# Fitting a nanobody to a PadR family regulator

The target is a PadR family transcriptional regulator from Robinsoniella, possibly just one domain of it: MKKCACMGSFLDRLIQPSILLMLYKEKKMYGYSVYKKLIESDVINYKGIDPTGLYRTLKKMEDNGLLISEWETDDTAKPVKVYGITKEGQHCLKNWQTTLSVYRKDIERLEKAVSDSLEQKKC

The binder starts as this 119-residue nanobody: QVQLVESGGGLVQAGGSLRLSCTASGRTSSLKEMAWFRQAPGKEREFLATVYYDGGTTYYMDSVKGRFTISRDKGKNTVYLQMDSLKPEDTAVYYCTASENPFSREEYWGQGTQVTVSS

Predicted complex (target, then binder):
């Protein structure tokens, strides 16, 4: 069967606040560590997250001033980036606290409306 | 699995240019990154440059920045290393690598191609 849009993952919409929270707590992280922590998370199921998609998200967040990164080099191996959160990123995380609260309430209301409608409509 | 074959090596005079190619075959749809390394006799392997499949993000070691250019032909699963202003110090076996995860250092390796820069 074709995948229904209403059955899609919301992971992409919540990836950025999850990354901000991680870097707020850990201060600095390798990209590999961010990836590992996302797929091992008990809070949100990020199993199957695309590493290339995560790399693009980190780059976008840095371009927007929410993160900074530095290349860590070892001349015998390819370089890796170490990421940190900026002051603007911390401000964005604070705003996410409010946004998530609103999302939770809106989702609860929509869930109830769907449930009430399906119970009233008997086939 | 993935197999990598390098080509384009050879003898070139100092100041000259050479273009290396590396073609991936096998289960290539999962590749996310390709890179170049080199190893001179008796020396440790040295990372040179990488390109990501995300739209061509690149990184270069300082020793080759401005002289070497990495690029990718998406349609042919091929990565290139354009080497300009070659120096005798660039003499080495050049290796192509590929990775399925841009955050992992697990890599497929080619057999290498010899580049010799004469003074």
């Amino acid at each position: 069967m074709k995948k229904c849009a209403c059955m899609g993952s919301f992971l992409d919409r919540l990836i950025q606040p999850s990354i901000l929270l991680m870097l707020y707590k850990e201060k600095k992280m390798y990209g590999y560590s961010v990836y590992k922590k996302l797929i091992e998370s008990d809070v949100i199921n990020y199993k199957g997250i695309d590493p290339t998609g995560l790399y693009r998200t980190l780059k976008k967040m840095e371009d927007n001033g929410l993160l900074i990164s530095e290349w860590e080099t070892d001349d015998t191996a390819k370089p890796v980036k170490v990421y940190g959160i900026t002051k603007e990123g911390q401000h964005c995380l604070k705003n996410w606290q409010t946004t998530l609260s609103v999302y939770r309430k809106d989702i609860e209301r929509l869930e109830k409306a769907v449930s009430d409608s399906l119970e009233q409509k008997k086939c | 699995q993935v197999q990598l074959v390098e080509s384009g090596g050879g003898l070139v005079q100092a100041g000259g240019s050479l273009r290396l190619s590396c073609t991936a075959s096998g289960r290539t749809s999962s590749l996310k990154e390709m890179a170049w390394f080199r190893q001179a006799p008796g020396k440790e392997r040295e990372f040179l440059a990488t390109v990501y499949y995300d739209g061509g993000t690149t990184y270069y070691m300082d020793s080759v920045k401005g002289r070497f250019t990495i690029s990718r032909d998406k349609g042919k699963n091929t990565v290139y290393l354009q080497m300009d202003s070659l120096k005798p110090e660039d003499t080495a076996v050049y290796y192509c690598t590929a990775s399925e995860n841009p955050f992992s250092r697990e890599e497929y390796w080619g057999q290498g191609t010899q580049v010799t820069v004469s003074s």

The site spans a helical face of the target, including Tyr32, Pro51, Tyr55 and Leu58, and two strands joined by a loop running from Thr73 to Pro79. In the starting design, the nanobody's CDR2 and CDR3 loops meet the helices, while its framework, CDR1 and CDR3 surround the target loop and its Lys78. Numbering is sequential along each chain, with no antibody scheme.

Every structure and outcome here is a computer prediction, not a lab measurement. Each mutant is built on the best design so far, the current lead, and compared with it.

## 1. Asp54→His + Thr57→Leu

The Asp54→His + Thr57→Leu mutant is predicted to bind the target worse. In the starting design, these CDR2 residues both touch target Tyr55, and Asp54 also meets target Arg56. With two bulkier side chains, no reliable binding arrangement emerges. Crowding is plausible, but neither substitution can be singled out.

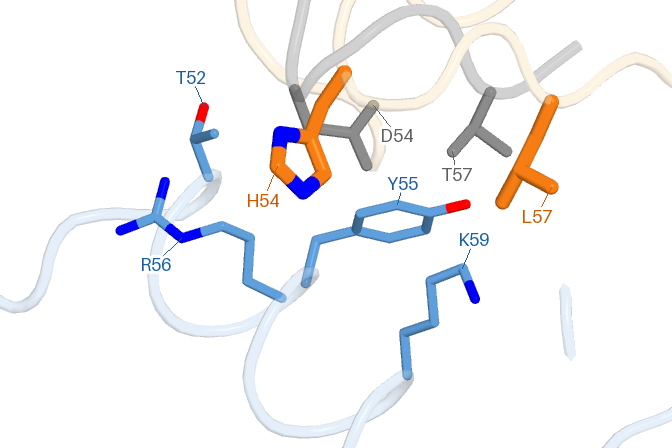
Asp54→His + Thr57→Leu near target Thr52, Tyr55, Arg56 and Lys59, with old side chains gray, new ones orange and target residues blue. These views use one predicted model apiece and draw its polar contacts as dashes; the text follows the consensus of the predictions, so the two can differ.

## 2. Asn101→Asp + Ser104→Thr

Next comes Asn101→Asp + Ser104→Thr, which lowers predicted affinity. In CDR3, Asn101 rests on target Pro51, and the backbone of Ser104 hydrogen-bonds to target Lys78. The mutant's placement is uncertain. An added charge or a branched side chain might unsettle the loop, and the starting design stays in front.

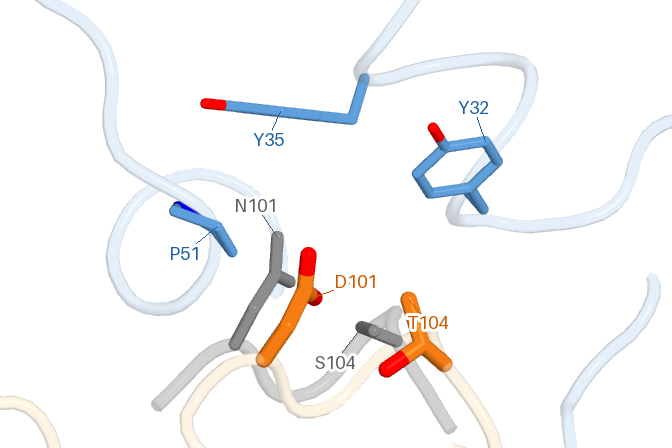
Asn101→Asp + Ser104→Thr, with target Tyr32, Tyr35 and Pro51.

## 3. Asp54→Ile + Glu107→Gln

Placed in the current lead, Asp54→Ile + Glu107→Gln shifts modelled binding favorably. Where Asp54 met target Tyr55 and Arg56, isoleucine lies against Thr52 and Tyr55. A nonpolar side chain may suit the tyrosine ring better than a charged one. CDR3 position 107 only grazes target Lys78 before and after, though its lost charge could still matter. Both substitutions carry forward.

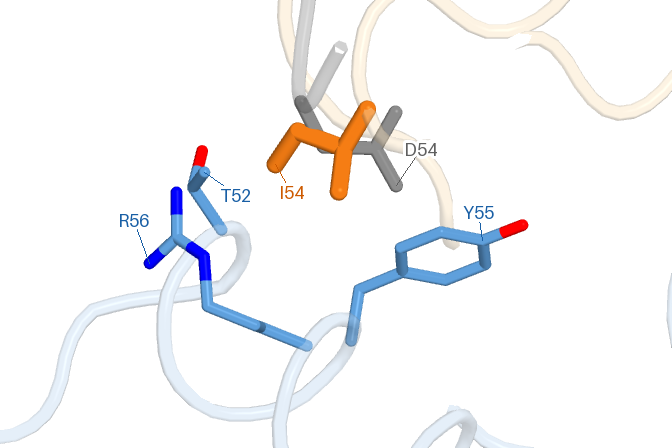
Asp54→Ile beside target Thr52, Tyr55 and Arg56.

## 4. Glu33→Asp

With Glu33→Asp, the nanobody is expected to bind more tightly. Glu33, in CDR1, both leans on target Lys78 and forms a salt bridge with it. Aspartate keeps the bridge without the packing. Being one carbon shorter, it may hold the charge in place with less flexibility to lose. Asp33 joins the lead.

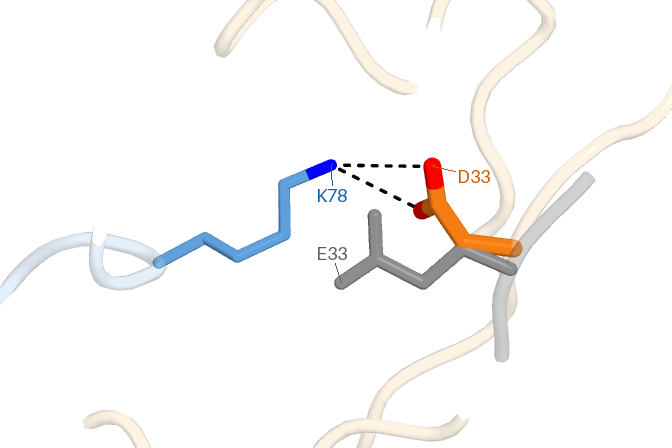
Glu33→Asp next to target Lys78.

## 5. Gly55→Arg + Tyr59→Ala

For Gly55→Arg + Tyr59→Ala, the forecast is a steep decline from the current lead. In CDR2, the binder's Gly55 just brushes target Lys59, while Tyr59 covers target Trp71, Thr73 and Pro79. The mutant finds no convincing fit. Removing that aromatic cover could be costly, as could putting a positive charge near a lysine.

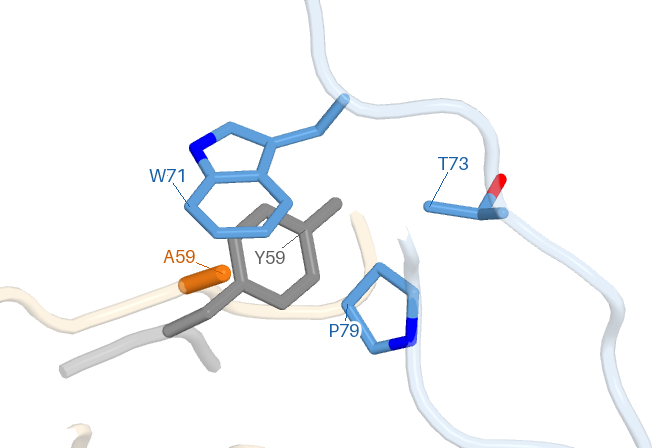
Tyr59→Ala, with target Trp71, Thr73 and Pro79.

## 6. Gln107→Leu

The Gln107→Leu mutant binds about equally well, by prediction. Leucine settles against target Lys78, which glutamine hardly reaches. The closer contact brings no clear gain, so Gln107 stays.

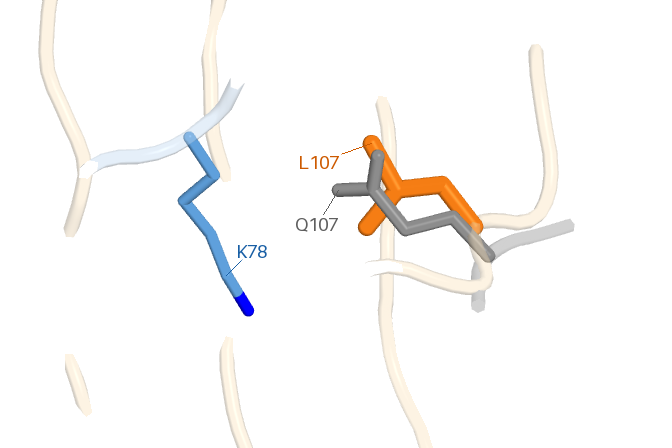
Gln107→Leu beside target Lys78.

## 7. Thr57→Phe + Ser104→Ala

Consider Thr57→Phe + Ser104→Ala: computed affinity falls. Thr57 lightly touches target Tyr55, Lys59 and Trp71. Phenylalanine presses on Trp71, but the binder's nearby Tyr52 loses its contact with target Tyr55. Ala104 keeps the backbone hydrogen bond to target Lys78. The new ring may disturb CDR2, or the serine hydroxyl may be missed. Neither substitution is kept.

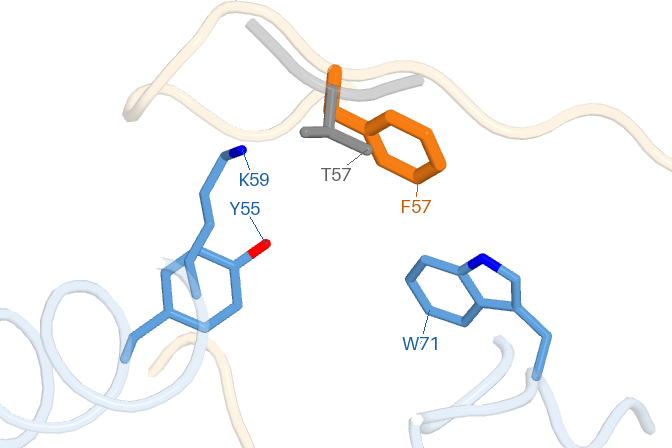
Thr57→Phe among target Tyr55, Lys59 and Trp71.

## 8. Arg105→Met

Introducing Arg105→Met shifts predicted binding sharply for the worse. Arg105, in CDR3, lies along target Ala77 and Val80 and hydrogen-bonds to the backbone of Lys78. With methionine, the complex has no dependable geometry. It is long and flexible too, but lacks arginine's charge and hydrogen-bond donors, which probably matter here.

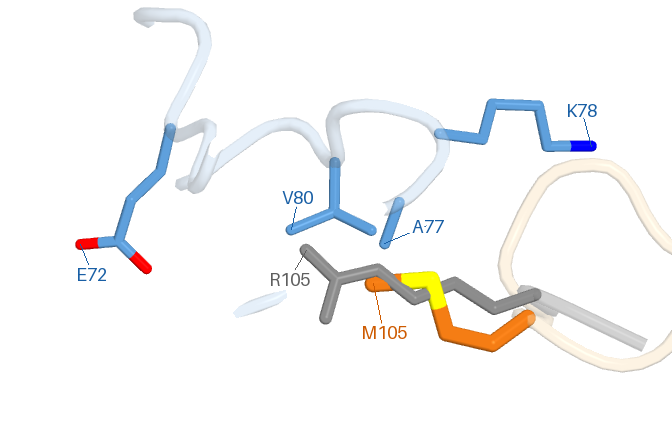
Arg105→Met, with target Glu72, Ala77, Lys78 and Val80.

## 9. Arg105→Phe

With Arg105→Phe, the nanobody is expected to bind far more loosely. A phenyl ring could in principle cover target Ala77 and Val80, but it cannot replace arginine's hydrogen bond to the target backbone. No trustworthy placement appears, and Arg105 stays.

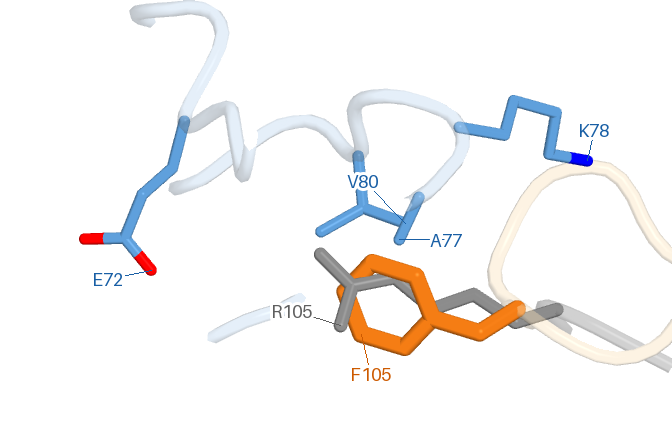
Arg105→Phe, with target Glu72, Ala77, Lys78 and Val80.

## 10. Phe103→Asn

The prediction for Phe103→Asn is a large drop from the current lead. Phe103 reaches from CDR3 into a mostly nonpolar pocket lined by target Gly31, Tyr32, Pro51, Leu54, Tyr55 and Leu58. The mutant cannot be placed with confidence. Small, polar asparagine presumably leaves that pocket poorly filled.

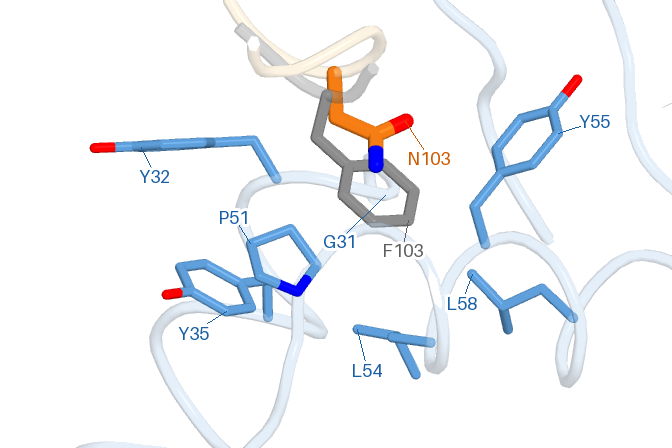
Phe103→Asn laid onto the earlier design's pose, among target Gly31, Tyr32, Tyr35, Pro51, Leu54, Tyr55 and Leu58.

## 11. Arg105→Tyr

The Arg105→Tyr mutant is predicted to bind much worse. Tyrosine can donate a hydrogen bond, yet no credible arrangement replaces arginine's hold on the target loop. Taken with methionine and phenylalanine, this suggests the position needs arginine's charge, reach or bonding geometry.

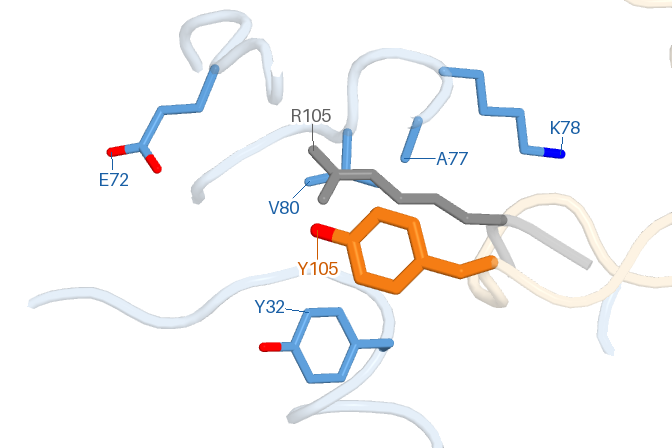
Arg105→Tyr, with target Tyr32, Glu72, Ala77, Lys78 and Val80.

## 12. Tyr52→Phe

Take Tyr52→Phe: modelled affinity is neither raised nor lowered. Tyr52, in CDR2, touches both target Tyr55 and Trp71, while phenylalanine keeps only Trp71. The hydroxyl seems dispensable, but removing it gains nothing, so the lead is unchanged.

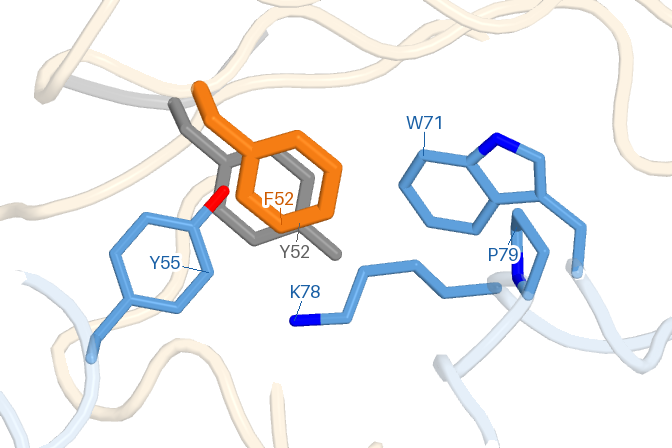
Tyr52→Phe near target Tyr55, Trp71, Lys78 and Pro79.

## 13. Thr50→Arg + Ser99→Tyr

In the current lead, Thr50→Arg + Ser99→Tyr moves computed binding strongly in the unfavorable direction. Thr50 in CDR2 and Ser99 in CDR3 are small residues that each skim target Lys78. The mutant has no well-defined docking position. Large replacements may crowd the lysine, and arginine may also repel it.

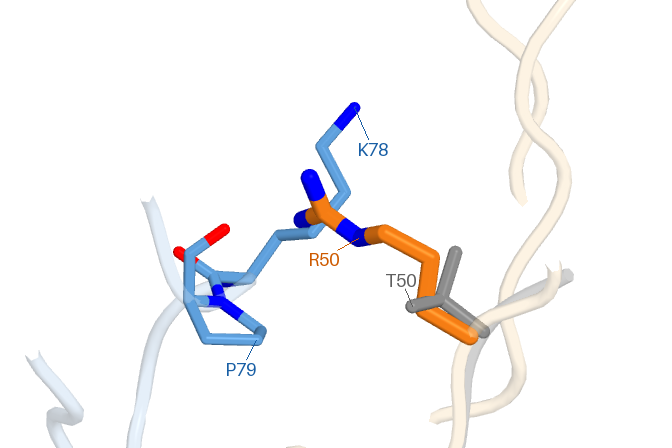
Thr50→Arg laid onto the earlier design's pose, beside target Lys78 and Pro79.

## 14. Tyr52→Ile + Pro102→Val

With Tyr52→Ile + Pro102→Val, the nanobody is expected to bind more tightly. Ile52 still meets target Tyr55 and Trp71. In CDR3, Val102 keeps proline's contact with target Tyr55 but gives up Pro51.

The interface also shifts elsewhere. The binder's Ser99 and the backbone of its Asn101 gain hydrogen bonds to target Lys78. In the framework, Met61 moves from target Asp75 to Thr73, and Phe47 releases Ala77 and Lys78. A smaller residue at 52 or a freer backbone at 102 may let the binder close around the lysine. Both substitutions enter the lead.

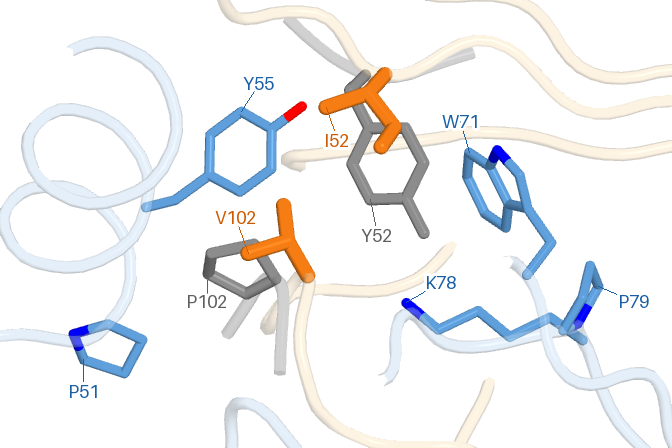
Tyr52→Ile + Pro102→Val, with target Pro51, Tyr55, Trp71, Lys78 and Pro79.

## 15. Met34→Ser + Glu106→Asp

For Met34→Ser + Glu106→Asp, the forecast is an improvement over the current lead. Neither position, in CDR1 and CDR3 respectively, touches the target consistently before or after, and the binder's Tyr59 loses its contact with target Pro79. The contacts do not explain the gain. Both substitutions are kept.

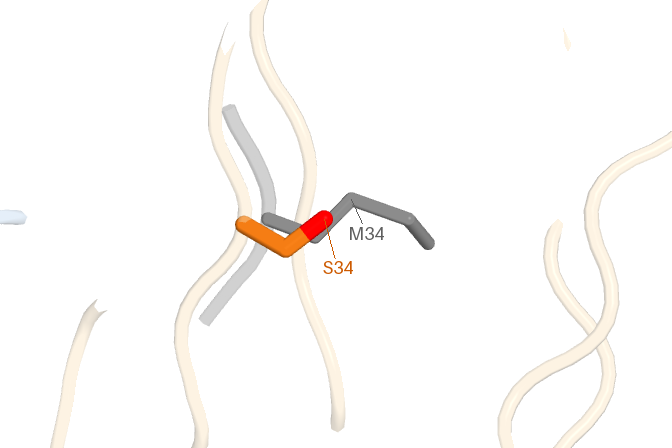
Met34→Ser, with no target residue close enough to draw.

## 16. Ile54→Ser + Gln107→Leu

The Ile54→Ser + Gln107→Leu mutant binds worse, according to the prediction. Ile54 now sits against target Tyr55 and Arg56, which serine only skims. Position 107 meets target Lys78 either way. The binder's Thr50 and Ile52 lose target Trp71, and Glu46 loses target Asp75. Gains elsewhere, including a hydrogen bond from Thr57 to target Tyr55, evidently do not compensate. Since Leu107 alone was neutral in an earlier lead, serine is the likelier cause.

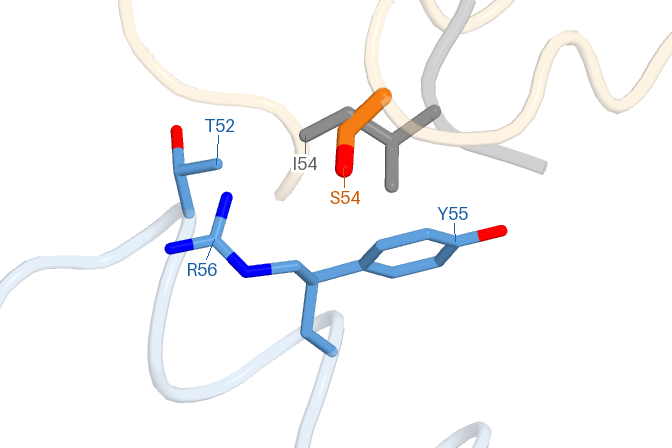
Ile54→Ser beside target Thr52, Tyr55 and Arg56.

## 17. Val102→Phe + Phe103→Met

Consider Val102→Phe + Phe103→Met: predicted affinity falls a long way. Phe102 adds target Thr52 to valine's contact with Tyr55. Met103 still reaches target Gly31, Tyr32, Leu54 and Tyr55, but misses Pro51 and Leu58. Framework contacts shift too, with Glu46 and Met61 leaving the target loop and Phe47 regaining Lys78. An underfilled pocket would agree with the Phe103→Asn result, though bulk at 102 may contribute.

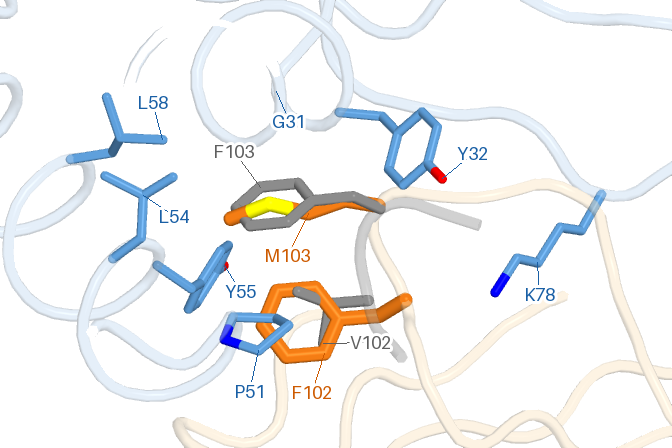
Val102→Phe + Phe103→Met, with target Gly31, Tyr32, Pro51, Leu54, Tyr55, Leu58 and Lys78.

## What this target wants

The best design overall is mutant 15: QVQLVESGGGLVQAGGSLRLSCTASGRTSSLKDSAWFRQAPGKEREFLATVIYIGGTTYYMDSVKGRFTISRDKGKNTVYLQMDSLKPEDTAVYYCTASENVFSRDQYWGQGTQVTVSS

It carries Glu33→Asp + Met34→Ser + Tyr52→Ile + Asp54→Ile + Pro102→Val + Glu106→Asp + Glu107→Gln. It is predicted to bind far better than the start, with moderate confidence in the modelled interface.

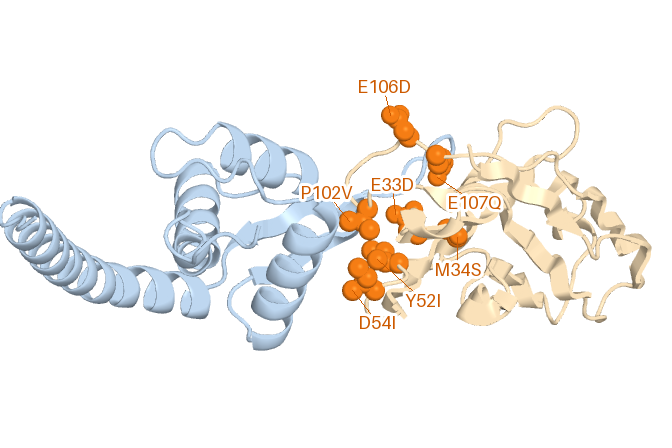
The final complex, with the target pale blue, the binder pale orange and side chains that differ from the start as orange spheres.

The predictions favor two anchors in CDR3. Phe103 fills the target's helical pocket with an aromatic ring. Arg105 hydrogen-bonds to the target loop's backbone and, in the final model, forms a salt bridge with target Glu72.

Around target Lys78, they favor a short acid at binder position 33 and small polar residues at 50 and 99, with backbone hydrogen bonds from 101 and 104. Against target Tyr55, they favor branched nonpolar residues: Ile52, Ile54 and Val102, though each arrived with a second substitution. The binder's Tyr59 covers target Trp71 and Thr73, while framework Phe37, Glu46, Phe47 and Met61 cradle the target loop.

They argue against replacing either anchor and, less firmly because the substitutions came in pairs, against removing the ring at binder position 59, shrinking 54 to serine, or adding bulk at 50, 57 and 99.